# Designing a minibinder against a RhuM family protein

The target was a RhuM family protein from Bacteroidota, possibly a single domain of it.

Target sequence: NKLLWAISQNTAAELVYRRVDASLPLLGMKSYDKPKAKSVTKQEVSIAKNYLDENEIKLLGLLVEQYLAFAETMAQQQTPMYMKDWIARLDGILQLNGRELLTHAGKISHDSALKKSSAEFEKYKLKQAAIEKEQSLKEIEEDIKRLKK

Starting binder sequence: GKLSKEEFIKELKKGFDEKIKAKKEADGDEDALTGEEILSKIDPDKLEYLFDRLFHIYQLATKNLSDDEDPSSGPFPMESYVFLFSLWVDVN

The two are predicted to dock like this:
Amino acid sequence: NKLLWAISQNTAAELVYRRVDASLPLLGMKSYDKPKAKSVTKQEVSIAKNYLDENEIKLLGLLVEQYLAFAETMAQQQTPMYMKDWIARLDGILQLNGRELLTHAGKISHDSALKKSSAEFEKYKLKQAAIEKEQSLKEIEEDIKRLKK
Amino acid sequence: GKLSKEEFIKELKKGFDEKIKAKKEADGDEDALTGEEILSKIDPDKLEYLFDRLFHIYQLATKNLSDDEDPSSGPFPMESYVFLFSLWVDVN
Repeated sequence: NKLLWAISQNTAAELVYRRVDASLPLLGMKSYDKPKAKSVTKQEVSIAKNYLDENEIKLLGLLVEQYLAFAETMAQQQTPMYMKDWIARLDGILQLNGRELLTHAGKISHDSALKKSSAEFEKYKLKQAAIEKEQSLKEIEEDIKRLKK
Repeated sequence: GKLSKEEFIKELKKGFDEKIKAKKEADGDEDALTGEEILSKIDPDKLEYLFDRLFHIYQLATKNLSDDEDPSSGPFPMESYVFLFSLWVDVN
């Protein structure tokens, strides 16, 4: 949650809850890069990073690259690092980049986010099924027309 | 002793799977992706690049250990590499 909060001021649950929307393309997922031909799965709709926009994804990637470079530096220097040190240095890198730290659990539970994403996914599935049925009927009508000639 | 690249990758995946399994139990979310499912959705070339990069960091961290010393006596315990792996996976 720390990285997501630093970039978007949302926890993972908050990103899913606030941004999933069956009326939007791909349920509001902006960084979802599957080809048009593959269907959206229920699991994908519950993944918070799929709702980050291009700028948010880019910043997230840059922060992670800074952190990996820091880890390499510590290895080169033979500096002992325990889990508490890794967490503290993550906070330091976020603050160096002008990002606010997460200080609370967020306002949206995992369960609430899951319930909403599931409901929006079901609405989306019905909408897609209706579109496909209409397209198939048009194709059948055109084929019948061609065959009568 | 020191791990080969293949052994190192195996330990990373094992630690990642354990972390994901613990998170699924804590959240009570049976539909959440498993560690294997998460990794299967990442571009294989990007994932291999990360494995190479983390193994390089491992080699740097253990360069002063003899081949028969316990790698855990270096500056980073194995859970450090799992943490770095998990951090990268979260954004990719």

All structures and binding outcomes here are computational predictions, and none has been measured in an experiment.

## Helix 4 and the binder's loops

Step 1 introduced N64V/F83D into the parent, meaning the best design so far, here the starting binder. Its loop residue N64 had grazed target Q78, while F83, on helix 4, had rested against target Y67, M83 and W86. The mutant was expected to be a much weaker binder and was discarded. V64 lay against Q78, but D83 kept only M83. Putting a short, charged side chain beside two aromatic rings probably cost both packing and favorable contact with water, although the paired mutations cannot be separated.

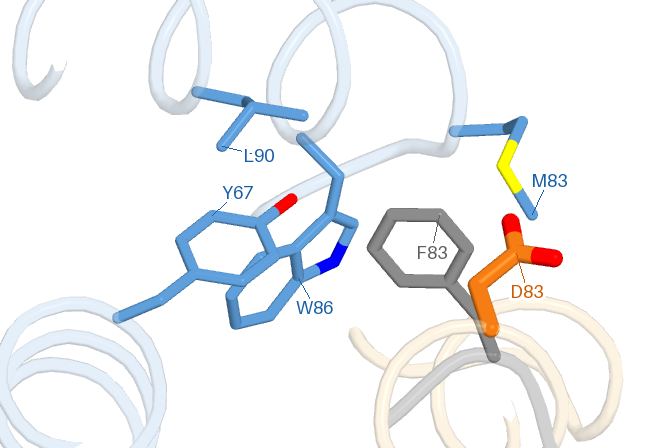
F83D near target Y67, M83, W86 and L90, with the old side chain gray, the new one orange and the target's residues blue. In every panel, a dashed line is a polar contact in that particular model; a bond that most other predictions lack is treated as absent in the text.

Step 2 made E79D/V89K in helix 4, where E79 had leaned on target M83 and V89 had only brushed target K49. The pair was predicted to be tolerated, with no gain, so the parent stayed. D79 still reached M83, and K89 remained marginal to K49. Neither position seemed to demand a particular side chain.

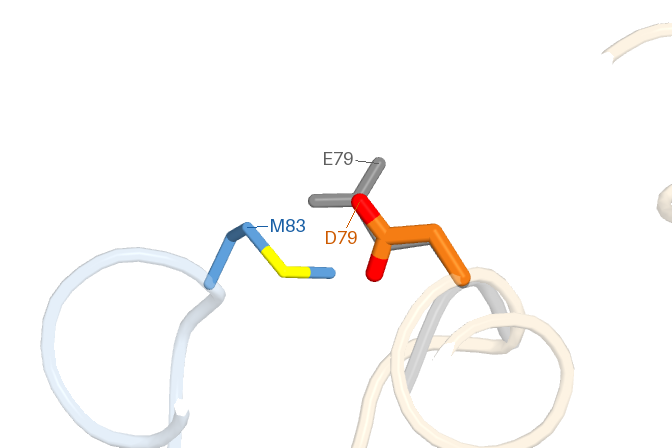
E79D beside target M83.

In step 3, F76E/L84W replaced two hydrophobic residues. F76, in the loop before helix 4, had nestled among target M74, A75, M81 and W86; L84, on that helix, had met target Y67, L68, A71 and W86. This design scored below the parent and was dropped. W84 kept the leucine's partners, but E76 retained only W86, and binder A61 lost its contacts with target A75 and Q78. A carboxylate plausibly suited this nonpolar patch poorly, though tryptophan's bulk may also have contributed.

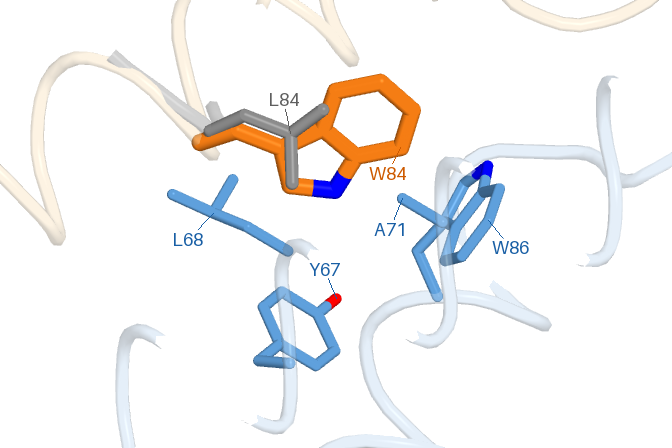
L84W among target Y67, L68, A71 and W86.

Step 4 tested P77V/N92T. Loop residue P77 had skimmed target M81, and the terminal N92 had formed a backbone hydrogen bond with target K49. The mutations were computed to be neutral and were not kept. V77 made no lasting contact, while T92 preserved the bond, as one might expect of an interaction that uses the main chain.

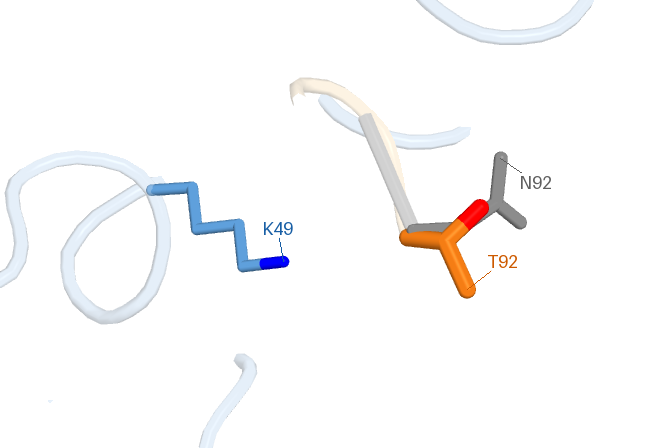
N92T next to target K49.

Step 5 changed only the helix 4 glutamate that had touched target M83, through E79S. The design scored level with the parent, which was retained. S79 hardly reached M83, suggesting that neither this contact nor the negative charge mattered much.

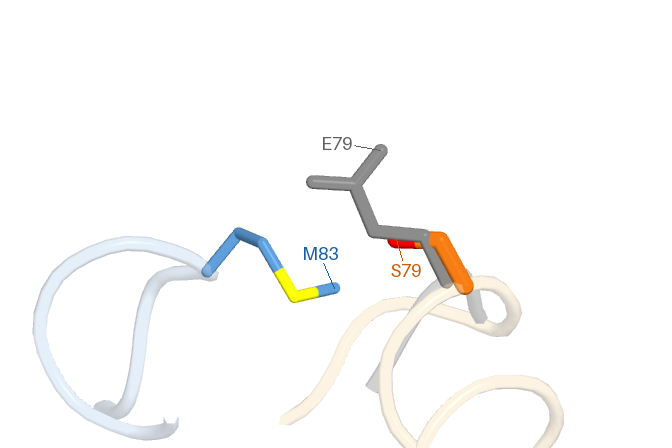
E79S beside target M83.

Step 6 combined F83I/N92Y, altering the ring that had met target Y67, M83 and W86 and the residue whose backbone had bonded to target K49. The combination was predicted to be damaging and was set aside. Y92 kept the bond, whereas I83 touched only M83. Position 83 was the likelier cause: isoleucine is hydrophobic, but its branched shape apparently could not replace a flat ring.

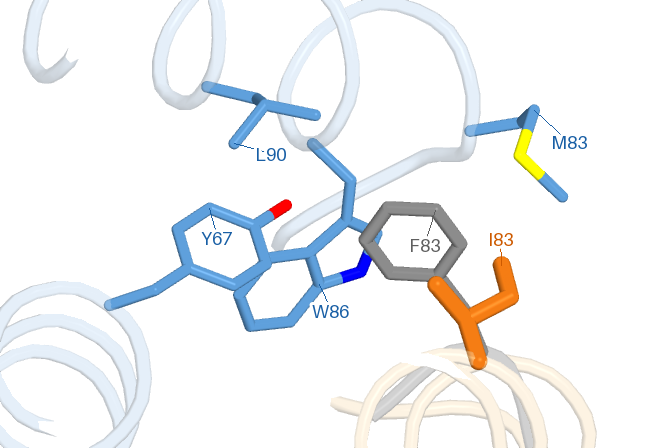
F83I near target Y67, M83, W86 and L90.

In step 7, V89P placed proline late in helix 4, where valine had made only glancing contact with target K49. Binding was expected to be about the same, and the parent stood. P89 met target L60, while binder V91 lost target L60 and V64, and binder N92 lost its bond to K49. On helix 3, Y49 gained a hydrogen bond to target E65 and R53 a salt bridge to target E72. Proline probably rearranged the helix end, with gains offsetting losses.

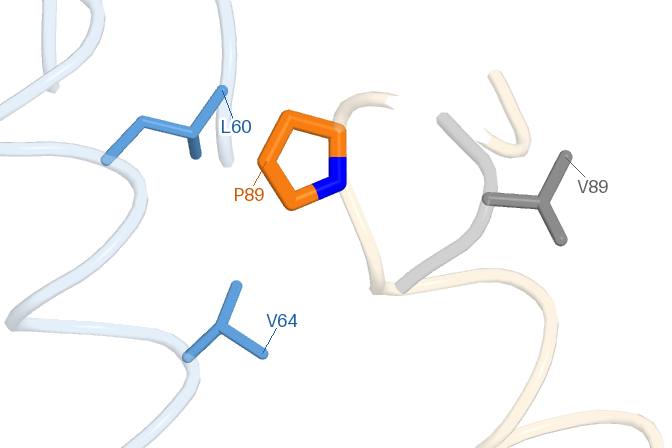
V89P near target L60 and V64, with the old binder laid onto the new pose.

Step 8 paired D29L/S80D. Loop residue D29 had touched and hydrogen-bonded to target H110, and S80, on helix 4, had done likewise with target W86. The pair was computed to be unfavorable and was not adopted. D80 kept both interactions, but L29 lost the hydrogen bond and scarcely reached H110, from which binder D27 also withdrew. Either the loosened hold on H110 or a new charge in W86's nonpolar surroundings could explain the result.

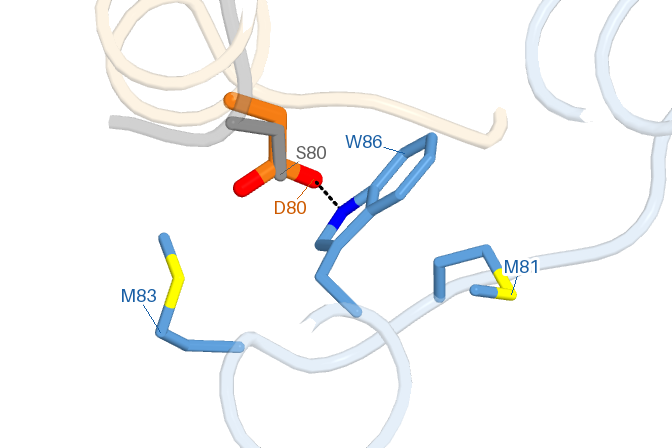
S80D among target M81, M83 and W86.

## The face of helix 3

Step 9 brought I57S/L60R to helix 3. Binder I57 had lain against target E72; binder L60 had covered target E72 and A75, with a backbone hydrogen bond to target Q78. The mutant was expected to be a weaker binder and went no further. S57 made only faint contacts. R60 kept the backbone bond and hydrogen-bonded to target Q76, but left E72 and A75. Binder H56 and A61 also lost their bonds to E72 and Q78, respectively. The new polar interactions apparently did not repay the loss of close packing and existing bonds.

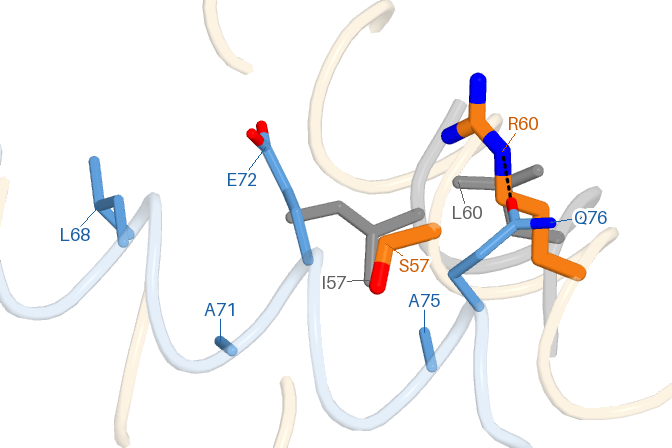
L60R and I57S facing target L68, A71, E72, A75 and Q76.

Step 10 made the single mutation L54Y, at a helix 3 residue that had just grazed target L68. It scored below the parent and was rejected. Yet Y54 sat against L68, and new backbone hydrogen bonds linked the binder to target Q43 and K49. These contacts did not explain the decline; perhaps the larger ring disturbed the binder's own packing.

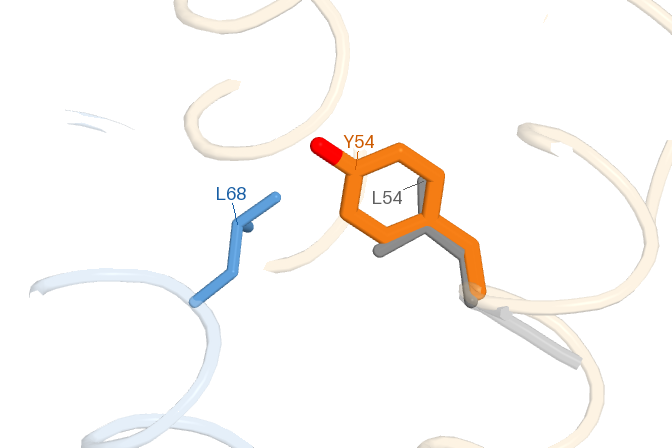
L54Y beside target L68.

In step 11, R53F replaced a helix 3 arginine that had formed a salt bridge with target E65 and rested on target L68. The swap was predicted to be tolerated but offered no advantage, leaving the parent unchanged. F53 gave up the bridge and lay across L68 and target E72. Added packing may have compensated for the lost charge pair.

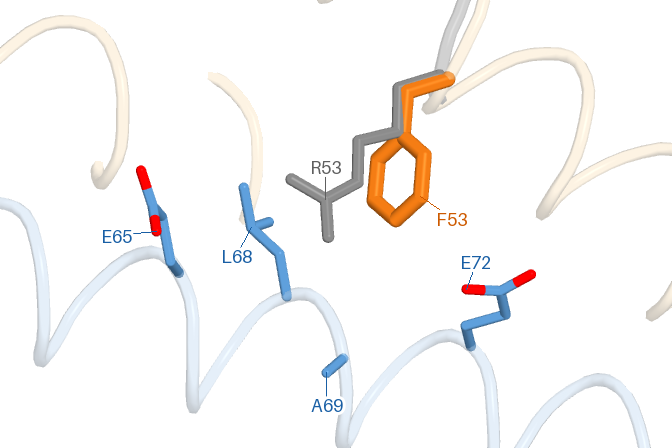
R53F facing target E65, L68, A69 and E72.

## Around helix 4 and the loops again

Step 12 tested F83H alone, at the helix 4 ring that had contacted target Y67, M83 and W86. The mutation was predicted to be advantageous, and this design became the parent. H83 kept all those partners and added a hydrogen bond to Y67, while binder I57 gained contact with target A71. Histidine probably suited the site because it remained flat and aromatic while offering a ring nitrogen to the tyrosine's hydroxyl.

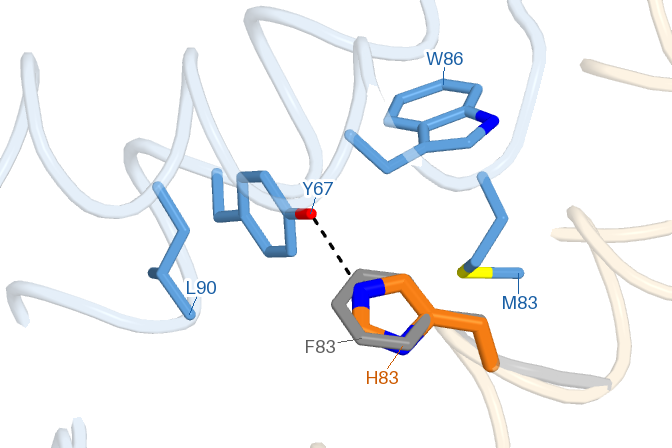
F83H near target Y67, M83, W86 and L90.

Step 13 introduced Y49F/N92F. Binder Y49, on helix 3, had lightly touched target E65, and binder N92 had held target K49 through its backbone. The design scored about the same as the new parent and was not kept. F49 had no persistent target contact, and F92 preserved the backbone bond, again suggesting that the terminal side chain mattered little.

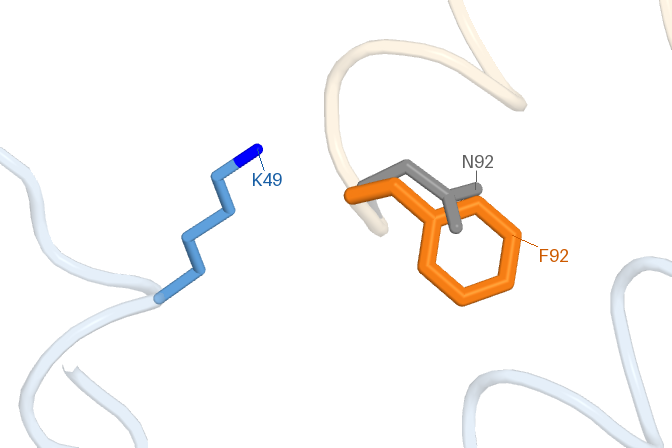
N92F next to target K49.

Step 14 made L33F/V91A. Loop residue L33 had rested on target Q43, and V91, at the end of helix 4, on target L60 and V64. The result was expected to be a stronger binder, so both mutations joined F83H in the parent. F33 reached target I47 as well as Q43, while A91 kept L60 but lost V64. The larger ring may have supplied useful hydrophobic contact, and alanine may have favored the helix, but neither mutation was tested alone.

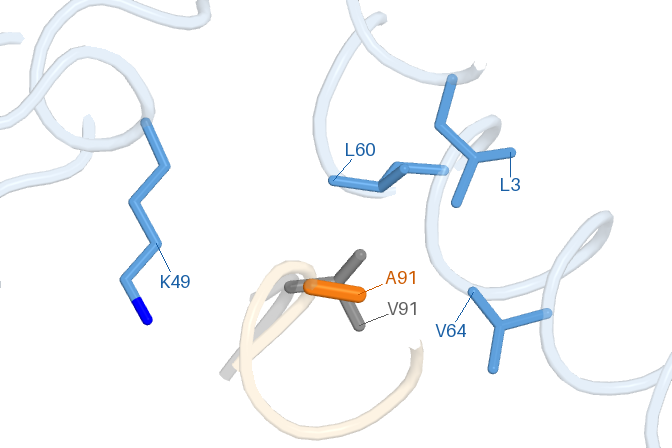
V91A near target L3, K49, L60 and V64.

In step 15, H83N replaced the histidine that had contacted target Y67, M83 and W86 and hydrogen-bonded to Y67. This was computed to be unfavorable, so histidine stayed. N83 retained only M83, like aspartate and isoleucine before it. Hydrogen-bonding ability alone was apparently insufficient; a ring seemed necessary to reach Y67 and W86.

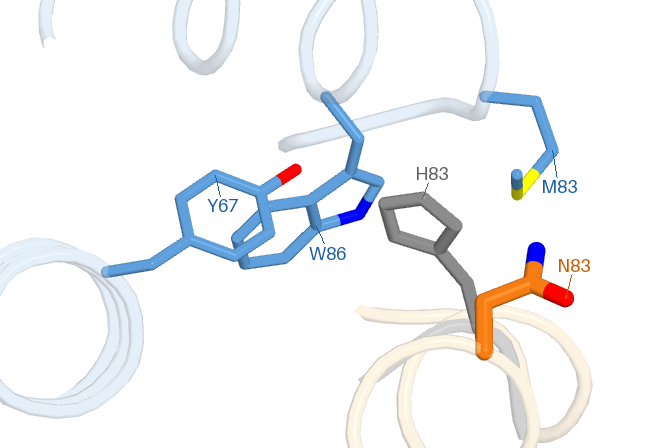
H83N near target Y67, M83 and W86.

Step 16 altered the loop between helices 3 and 4 with N64S/P75W. N64 had brushed target Q78, while P75 had lain against Q78 and shared a backbone-to-backbone hydrogen bond with target M81. The design scored below the parent and was discarded. S64 hydrogen-bonded to Q78, and W75 kept the proline's interactions while spreading over target T79, P80 and Y82. However, binder L60 lost target E72, binder A61 its bond to Q78, and binder F76 target M74. Removing proline's rigidity or adding bulk may have displaced these neighbors, though N64S could share responsibility.

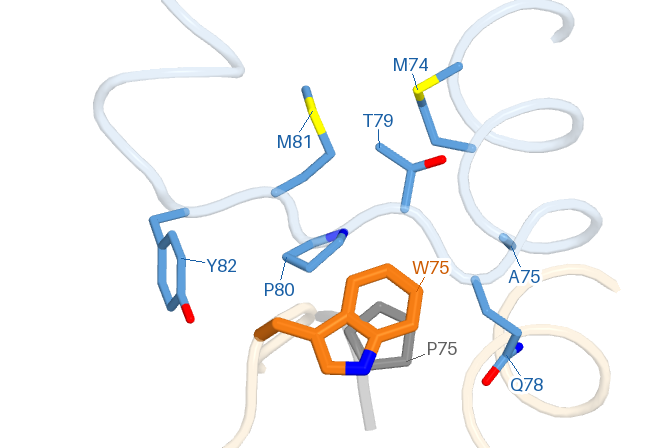
P75W alongside target M74, A75, Q78, T79, P80, M81 and Y82.

## The interface as a whole

The best design came from step 14 and carried L33F/F83H/V91A. It was expected to be a much stronger binder than the starting design, and its interface was modeled with confidence.

Final binder sequence: GKLSKEEFIKELKKGFDEKIKAKKEADGDEDAFTGEEILSKIDPDKLEYLFDRLFHIYQLATKNLSDDEDPSSGPFPMESYVHLFSLWVDAN

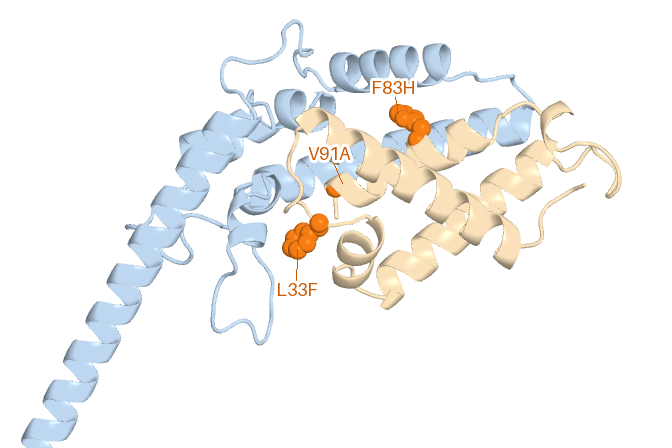
The final complex, with the target pale blue, the binder pale orange and the side chains that differ from the start as orange spheres.

The predictions favored a flat ring at binder position 83, against target Y67, M83 and W86, with histidine the best residue tested. Around it, binder F76 and L84 covered the nonpolar surface beside W86, and the small, neutral S80 hydrogen-bonded to that tryptophan. Binder L87 and W88 extended the packing toward target V64, though neither was varied. Paired mutations also supported keeping binder I57 and L60 against target A71, E72 and A75, P75 beside the target's Q78–M81 loop, and D29 at target H110. F33, reaching target I47, was favored together with A91.

Binder positions 49, 53, 77, 79, 89 and 92 accepted the substitutions tried in designs that scored level with the parent. The predictions argued against side chains without a ring at 83, tyrosine at 54 and, less certainly, new acidic residues around target W86. They also cautioned against bulk that gained contacts while dislodging established ones.